# A minibinder against a Mut7-C RNAse domain

The surface this binder covers is built from two helical stretches of the target, one rich in arginine and one in leucine, together with neighbouring loops and strands. The target is a Mut7-C RNAse domain-containing protein from unclassified Elusimicrobiota, and the binder has 63 residues. Every structure and outcome here is computed, and none is measured.

Target sequence: MKCNGEQPRFIADFMLGRLARWLRILGYDAKYVTEKNRFNSILESLRESRIILTRDHHLNVNGLEVIRIRNTHFGQQLLQLTRETGLVVSRKQLLSRCALCNTATKTITNKEEIRSLVPQYVYETKDEFSQCPCCRRIYWRGSHLALLLSDLEKYGIKVNQ

Starting binder: EFELDIEAETPFEAMFKLFRIFQEGPEGEDAEELDKFFAEAETVEVLNEKGEVVSKAPFDYPL

Modelled complex:
Amino acid sequence: MKCNGEQPRFIADFMLGRLARWLRILGYDAKYVTEKNRFNSILESLRESRIILTRDHHLNVNGLEVIRIRNTHFGQQLLQLTRETGLVVSRKQLLSRCALCNTATKTITNKEEIRSLVPQYVYETKDEFSQCPCCRRIYWRGSHLALLLSDLEKYGIKVNQ
Amino acid sequence: EFELDIEAETPFEAMFKLFRIFQEGPEGEDAEELDKFFAEAETVEVLNEKGEVVSKAPFDYPL
Repeated sequence: MKCNGEQPRFIADFMLGRLARWLRILGYDAKYVTEKNRFNSILESLRESRIILTRDHHLNVNGLEVIRIRNTHFGQQLLQLTRETGLVVSRKQLLSRCALCNTATKTITNKEEIRSLVPQYVYETKDEFSQCPCCRRIYWRGSHLALLLSDLEKYGIKVNQ
Repeated sequence: EFELDIEAETPFEAMFKLFRIFQEGPEGEDAEELDKFFAEAETVEVLNEKGEVVSKAPFDYPL
């Protein structure tokens, strides 16, 4: 486990792309390898100190940090990660990383700059926005994130402020 | 691109059911391809029974 003030960073293999996207939504750096061979996963784990997430129980390489994901339900996958990596779910981190590009997002400080880029209802009712500097996608918090967080607490996953 | 049949009365209900699958995990013979869709999708279109687009939004907007 990486403890030196750094958050864990992940690389998910081909079968765990959905988990990687969820981790990005929660604000974690999570790469996703679409190739079925694991060579790229191994190289990036070594080079960038990433934890390999896989469903394959045959990947055994000394010196690599590998977590075998056993459940398909995101809540249970996340519970496993909190226990095995010290991952913390934090409201402050939500949408701080682009779900598509895995790039850290920037907080939008001038709402008028994005008026034409989001639906009018969203512009009128939301106050906090972030944007990916790479793909320019804009994020805000909807009701489904609130419901997810409530479900996580029911599973015994603490959600920090 | 991937198409999924969802029984729903409204586009909102269809999107809600899609995000439940996103959370719970896809099953069946299409599970691998649907998981790839969840990993990579930029937009979602809801089609009616005639194949007409009745809703289009970024995948993460309901969040």

Each variant is compared with the parent sequence, the best design up to that point.

## The second strand and the helices

Does P58→I make the binder–target association less stable? Yes, it is predicted to become less stable. In the binder's second strand, P58 only grazes target R137, while isoleucine rests against it. The added contact does not explain the loss; a branched side chain may suit the local backbone poorly.

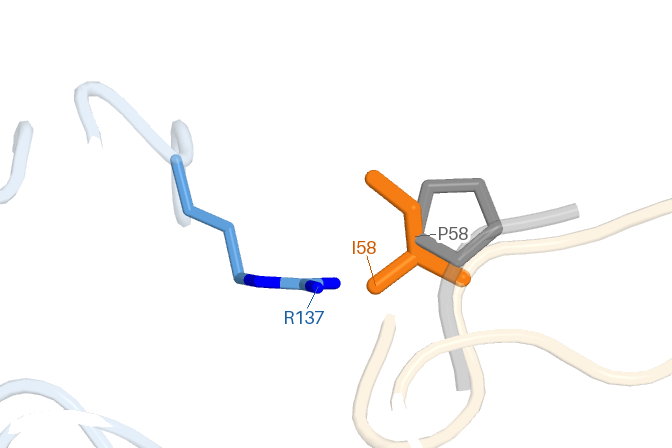
P58→I beside target R137, with the old side chain gray, the new one orange and target residues blue. Dashes in these pictures mark polar contacts in a single prediction; the text counts only contacts that most of the models share.

What does I21→V + D35→S do to the strength of the complex? It weakens the modelled complex greatly, leaving no reliable pose. Binder I21, in the first helix, has no lasting target contact, but D35, in the second, forms a salt bridge with target R18. Losing that charge pair is a plausible cause, though neither substitution is tested alone.

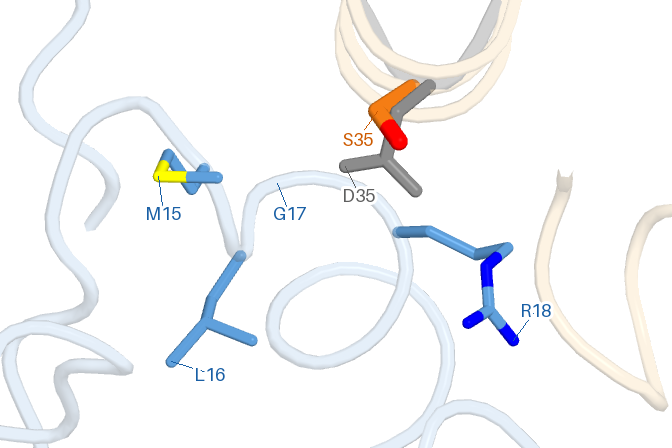
D35→S overlaid on the parent pose, with target M15, L16, G17 and R18.

Does the F16→M + P58→G variant gain or lose affinity? Neither; predicted affinity is essentially unchanged. Binder position 16, in the first helix, trades a glancing contact with target H144 for one with L147, and glycine skims target R137 as proline did. Binder D60 loses its salt bridge to R137 without an evident net cost.

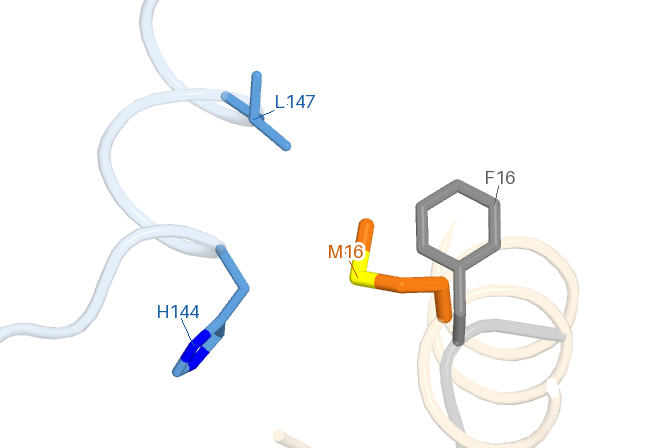
F16→M near target H144 and L147.

Does Q23→E destabilize the association? No, computed stability is about the same. At this first-helix position, the backbone hydrogen bond to target F74 survives, while the side chain shifts from target L148 to D151. Bringing two acids together is usually unfavorable, but it appears tolerated here.

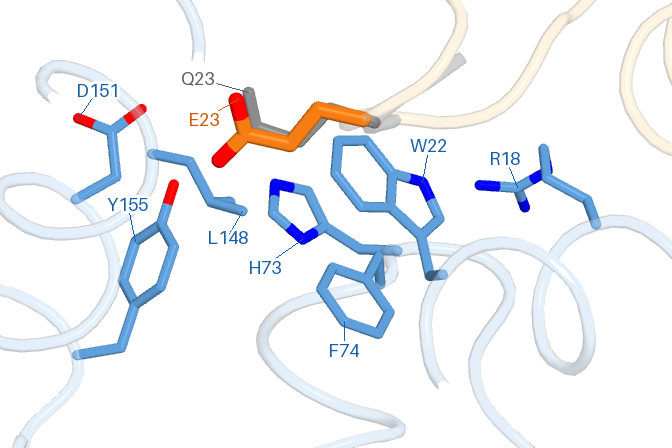
Q23→E among target W22, F74, L148 and D151.

What does P26→L do to the complex's strength? Nothing notable, in the prediction. Binder P26, in the loop after the first helix, leans on target R18, whereas leucine finds no steady partner. That contact seems dispensable.

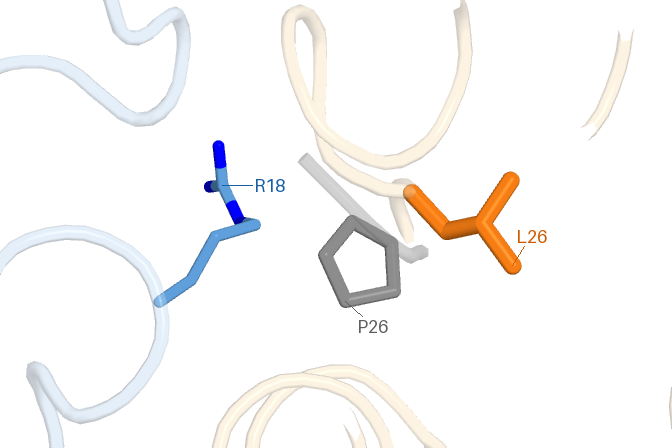
P26→L near target R18.

Does the Q23→N variant gain or lose affinity? It loses predicted affinity. The shorter side chain keeps the backbone bond to target F74 but no longer reaches L148. Binder F22 also loses its hydrogen bond to target W22 and its contact with I25, and binder D35 stops lying against R18. Position 23 may need enough length to keep the helix seated.

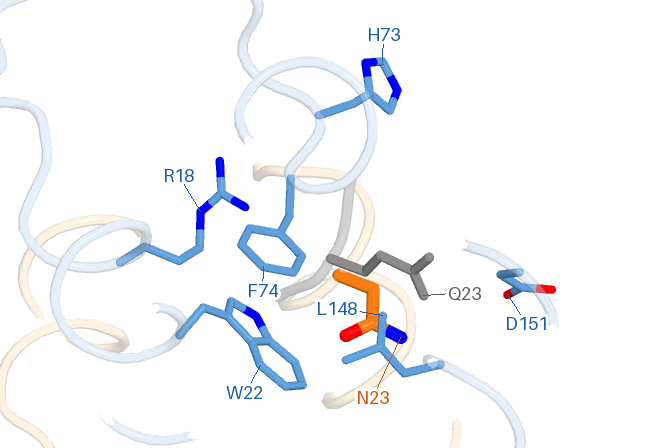
Q23→N among target W22, F74 and L148.

Is the association less stable with P58→E? Yes, it is predicted to be far less stable, and no dependable pose emerges. An acid near target R137 might look attractive, and proline's faint contact there does not account for the collapse. With isoleucine also unfavorable and glycine tolerated in a pair, the position may prefer compact residues.

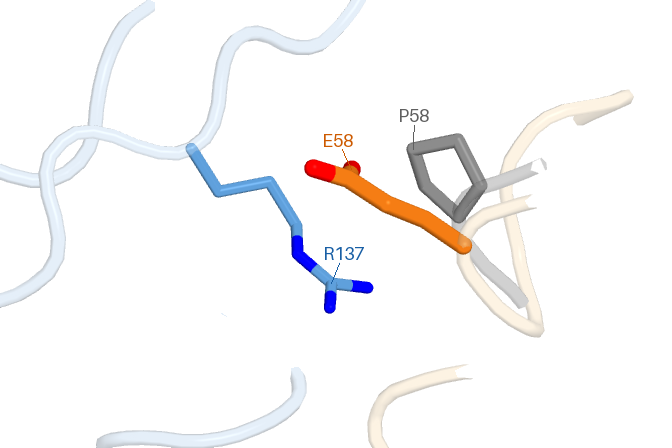
P58→E near target R137.

What does Q23→F + A39→G do to the strength of the complex? It strengthens the modelled complex, and this variant becomes the parent sequence. Where glutamine lay against target L148, binder F23 spreads across W22, H73, F74, L148, D151, L152 and Y155, keeping the F74 bond and adding a backbone hydrogen bond to R18. In the second helix, alanine's contacts with target G17 and Y32 give way to glycine's lighter ones, and binder D35 gains a backbone bond to R18. An aromatic ring suits the largely hydrophobic pocket, but the credit cannot be divided between the substitutions.

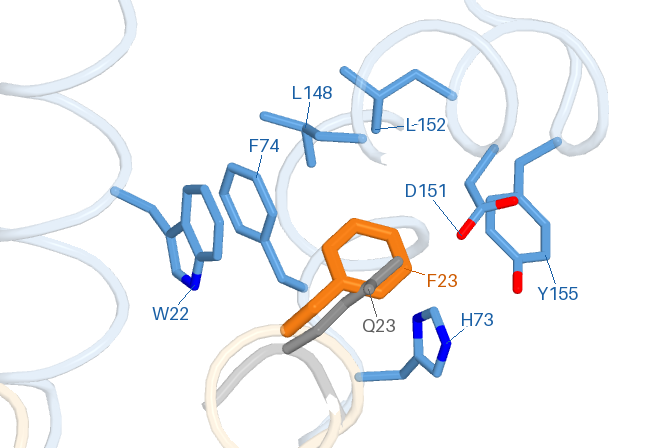
Q23→F among target W22, F74, L148, L152 and Y155.

## The second helix and the tail

Does the F38→L + Y61→F variant gain or lose affinity? It loses affinity in the model. Leucine preserves the second helix's contact with target R18 and its backbone bond to R21. In the binder's tail, however, Y61 lay against target P119 and W140, while phenylalanine merely brushes H144. Binder F22, F23 and P26 also lose contacts, and new hydrogen bonds from G39 and E40 apparently do not compensate. Either substitution could be responsible.

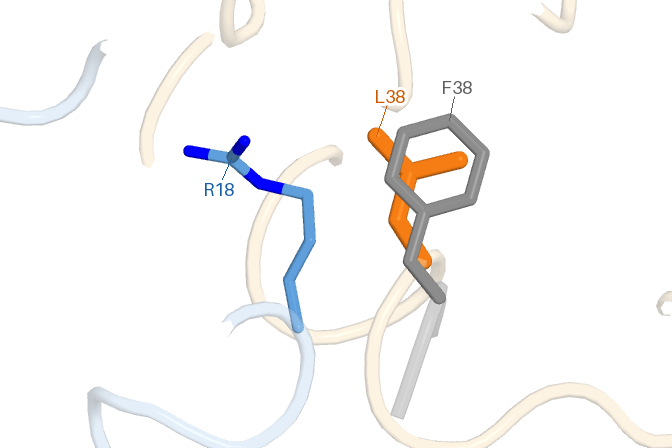
F38→L beside target R18.

Does E40→V make the association less stable? No, it is predicted to become more stable, and V40 is carried forward. Glutamate in the second helix touched target Y32 and T34; valine keeps only Y32, while binder K36 gains a backbone hydrogen bond to that tyrosine. A small nonpolar group may sit against the ring more comfortably than a charged one.

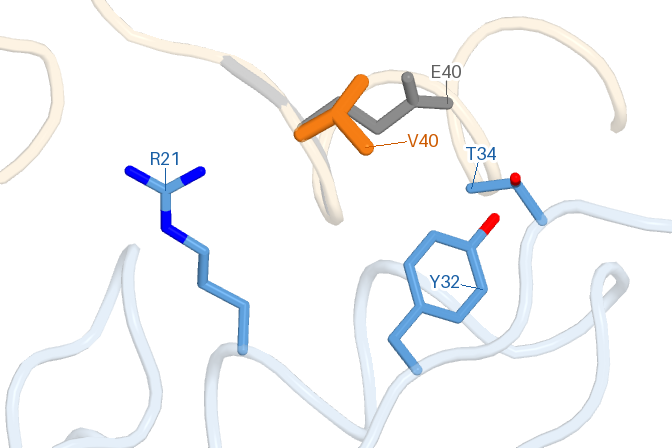
E40→V with target R21, Y32 and T34.

What does G39→W do to the strength of the complex? It weakens it severely in the prediction, which settles on no convincing pose. Binder G39 lies close to target G17, R18, R21, R24 and Y32. There is probably no room for an indole where the two helices approach so closely.

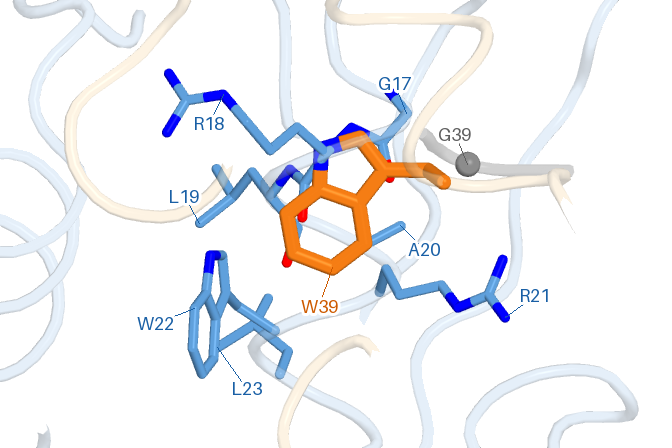
G39→W overlaid on the parent pose, with target G17, R18 and R21.

Does the P62→L variant gain or lose affinity? It gains predicted affinity and becomes the parent sequence. Both residues make a backbone hydrogen bond to target H144. The difference appears next door, where binder L63 gains contact with target W22 and gives up a backbone bond to G142. Removing proline's constraint may let the tail settle better.

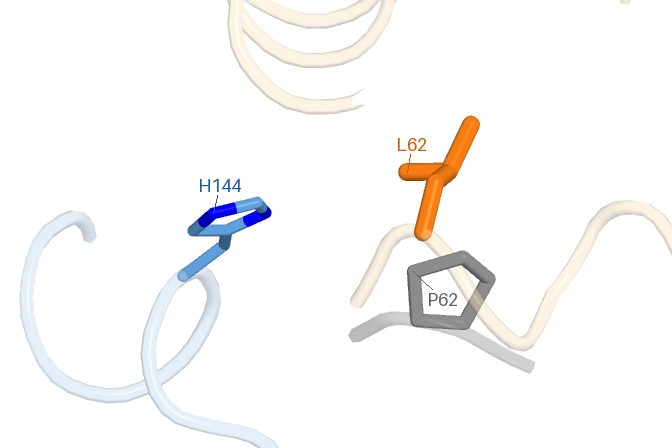
P62→L beside target H144.

## Around the target's arginines

Is the association less stable with F22→N? Yes, computed stability falls sharply. Binder F22, in the first helix, nestles among target R18, R21, W22 and I25. Asparagine retains the backbone bonds but loses R21 and I25, and backbone bonds from binder F23, D35 and K36 disappear too, although binder F16 picks up target L147. The large nonpolar ring probably anchors both binder helices.

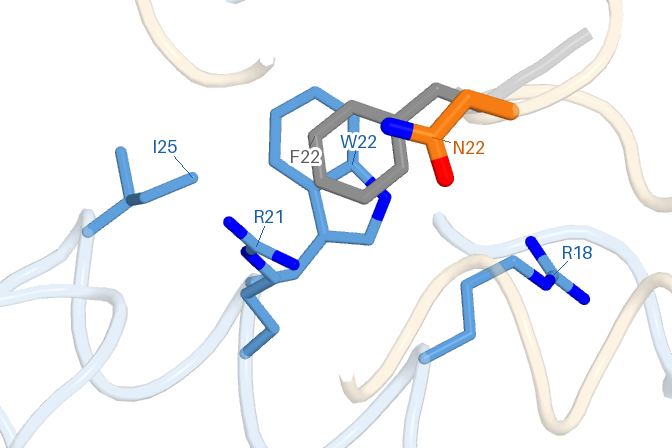
F22→N among target R18, R21, W22 and I25.

What does E42→R do to the complex's strength? Nothing notable is predicted. In the loop after the binder's second helix, both residues lie against target L100 and hydrogen-bond to R137 through the backbone. Neither interaction needs a particular charge, which may explain why the reversal is tolerated.

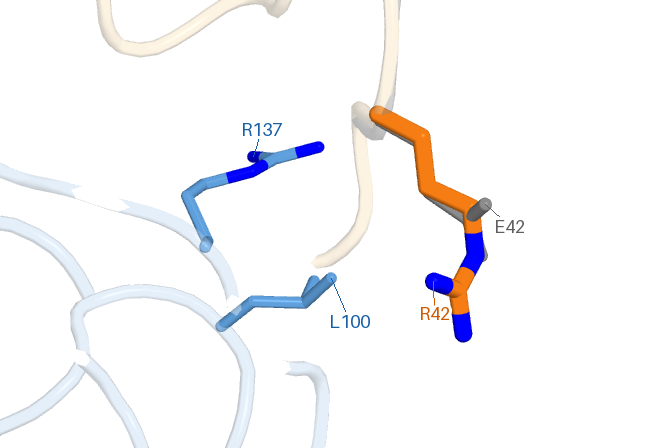
E42→R with target L100 and R137.

Does the F38→Y + L62→K variant gain or lose affinity? It loses a great deal of predicted affinity. Binder position 38 keeps its contacts with target R18 and R21, and position 62 its bond to H144. Binder L63 recovers its backbone bond to target G142, while D60 leaves Y139. These small shifts do not explain so large a drop, and neither the new hydroxyl nor the new charge can be singled out.

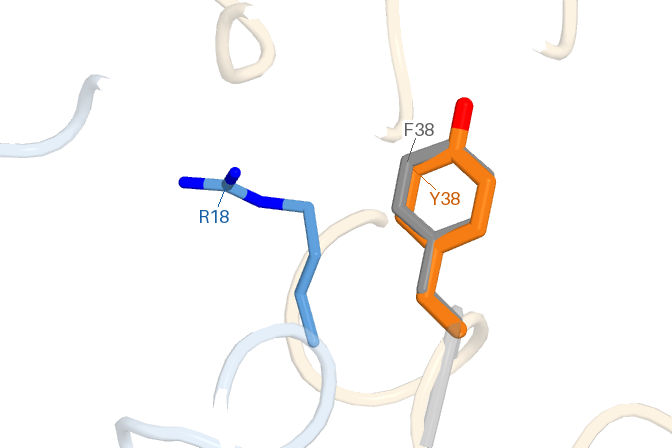
F38→Y beside target R18.

Does E42→I + F59→Y make the association less stable? Yes, much less stable in the model. Binder I42 loses the contact with target L100 and the backbone bond to R137, and binder K36 loses its bond to Y32. Tyrosine in the tail rests on target R21 as phenylalanine did. Branching at position 42 may distort the loop, though the added hydroxyl could also contribute.

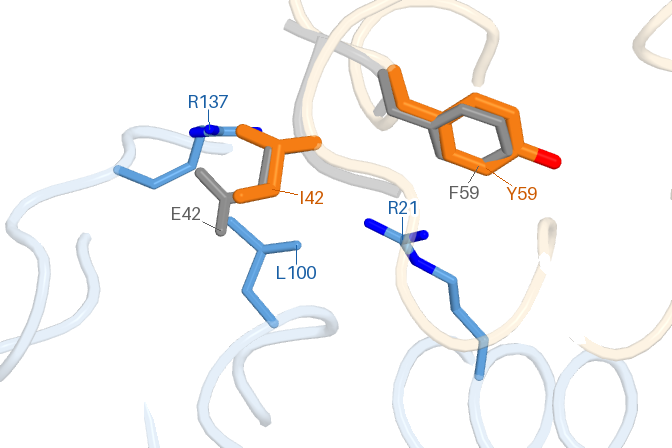
E42→I + F59→Y with target R21, L100 and R137.

## The whole interface

The best design carries Q23→F + A39→G + E40→V + P62→L. It is predicted to bind far better than the starting binder, with a confidently modelled interface.

Final binder: EFELDIEAETPFEAMFKLFRIFFEGPEGEDAEELDKFFGVAETVEVLNEKGEVVSKAPFDYLL

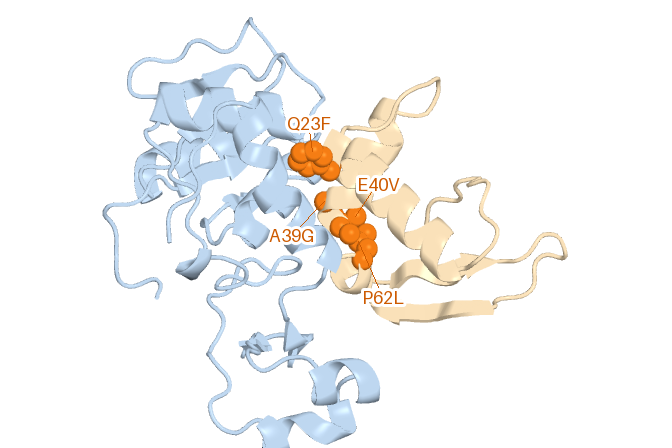
The final complex, with the target pale blue, the binder pale orange and side chains that differ from the start as orange spheres.

What does this target want from a binder? The predictions favor aromatic rings at binder positions 22 and 23, the first against target R18, R21, W22 and I25, the second against W22, F74, L148 and L152. Along the second helix they favor a tiny residue at 39 and a small nonpolar one at 40, beside target Y32. In the tail they favor leucine over proline at 62, with binder L63 resting on target W22 and I25.

The best model also keeps binder D35 paired with target R18, D60 with R21 and R137, F38 on R18, F59 on R21, and Y61 on P119 and W140, though no single substitution isolates these roles. Binder position 42 accepts a long side chain of either charge, and position 26 tolerates leucine. The predictions disfavor asparagine at 22 or 23, tryptophan's bulk at 39, and isoleucine or glutamate at 58.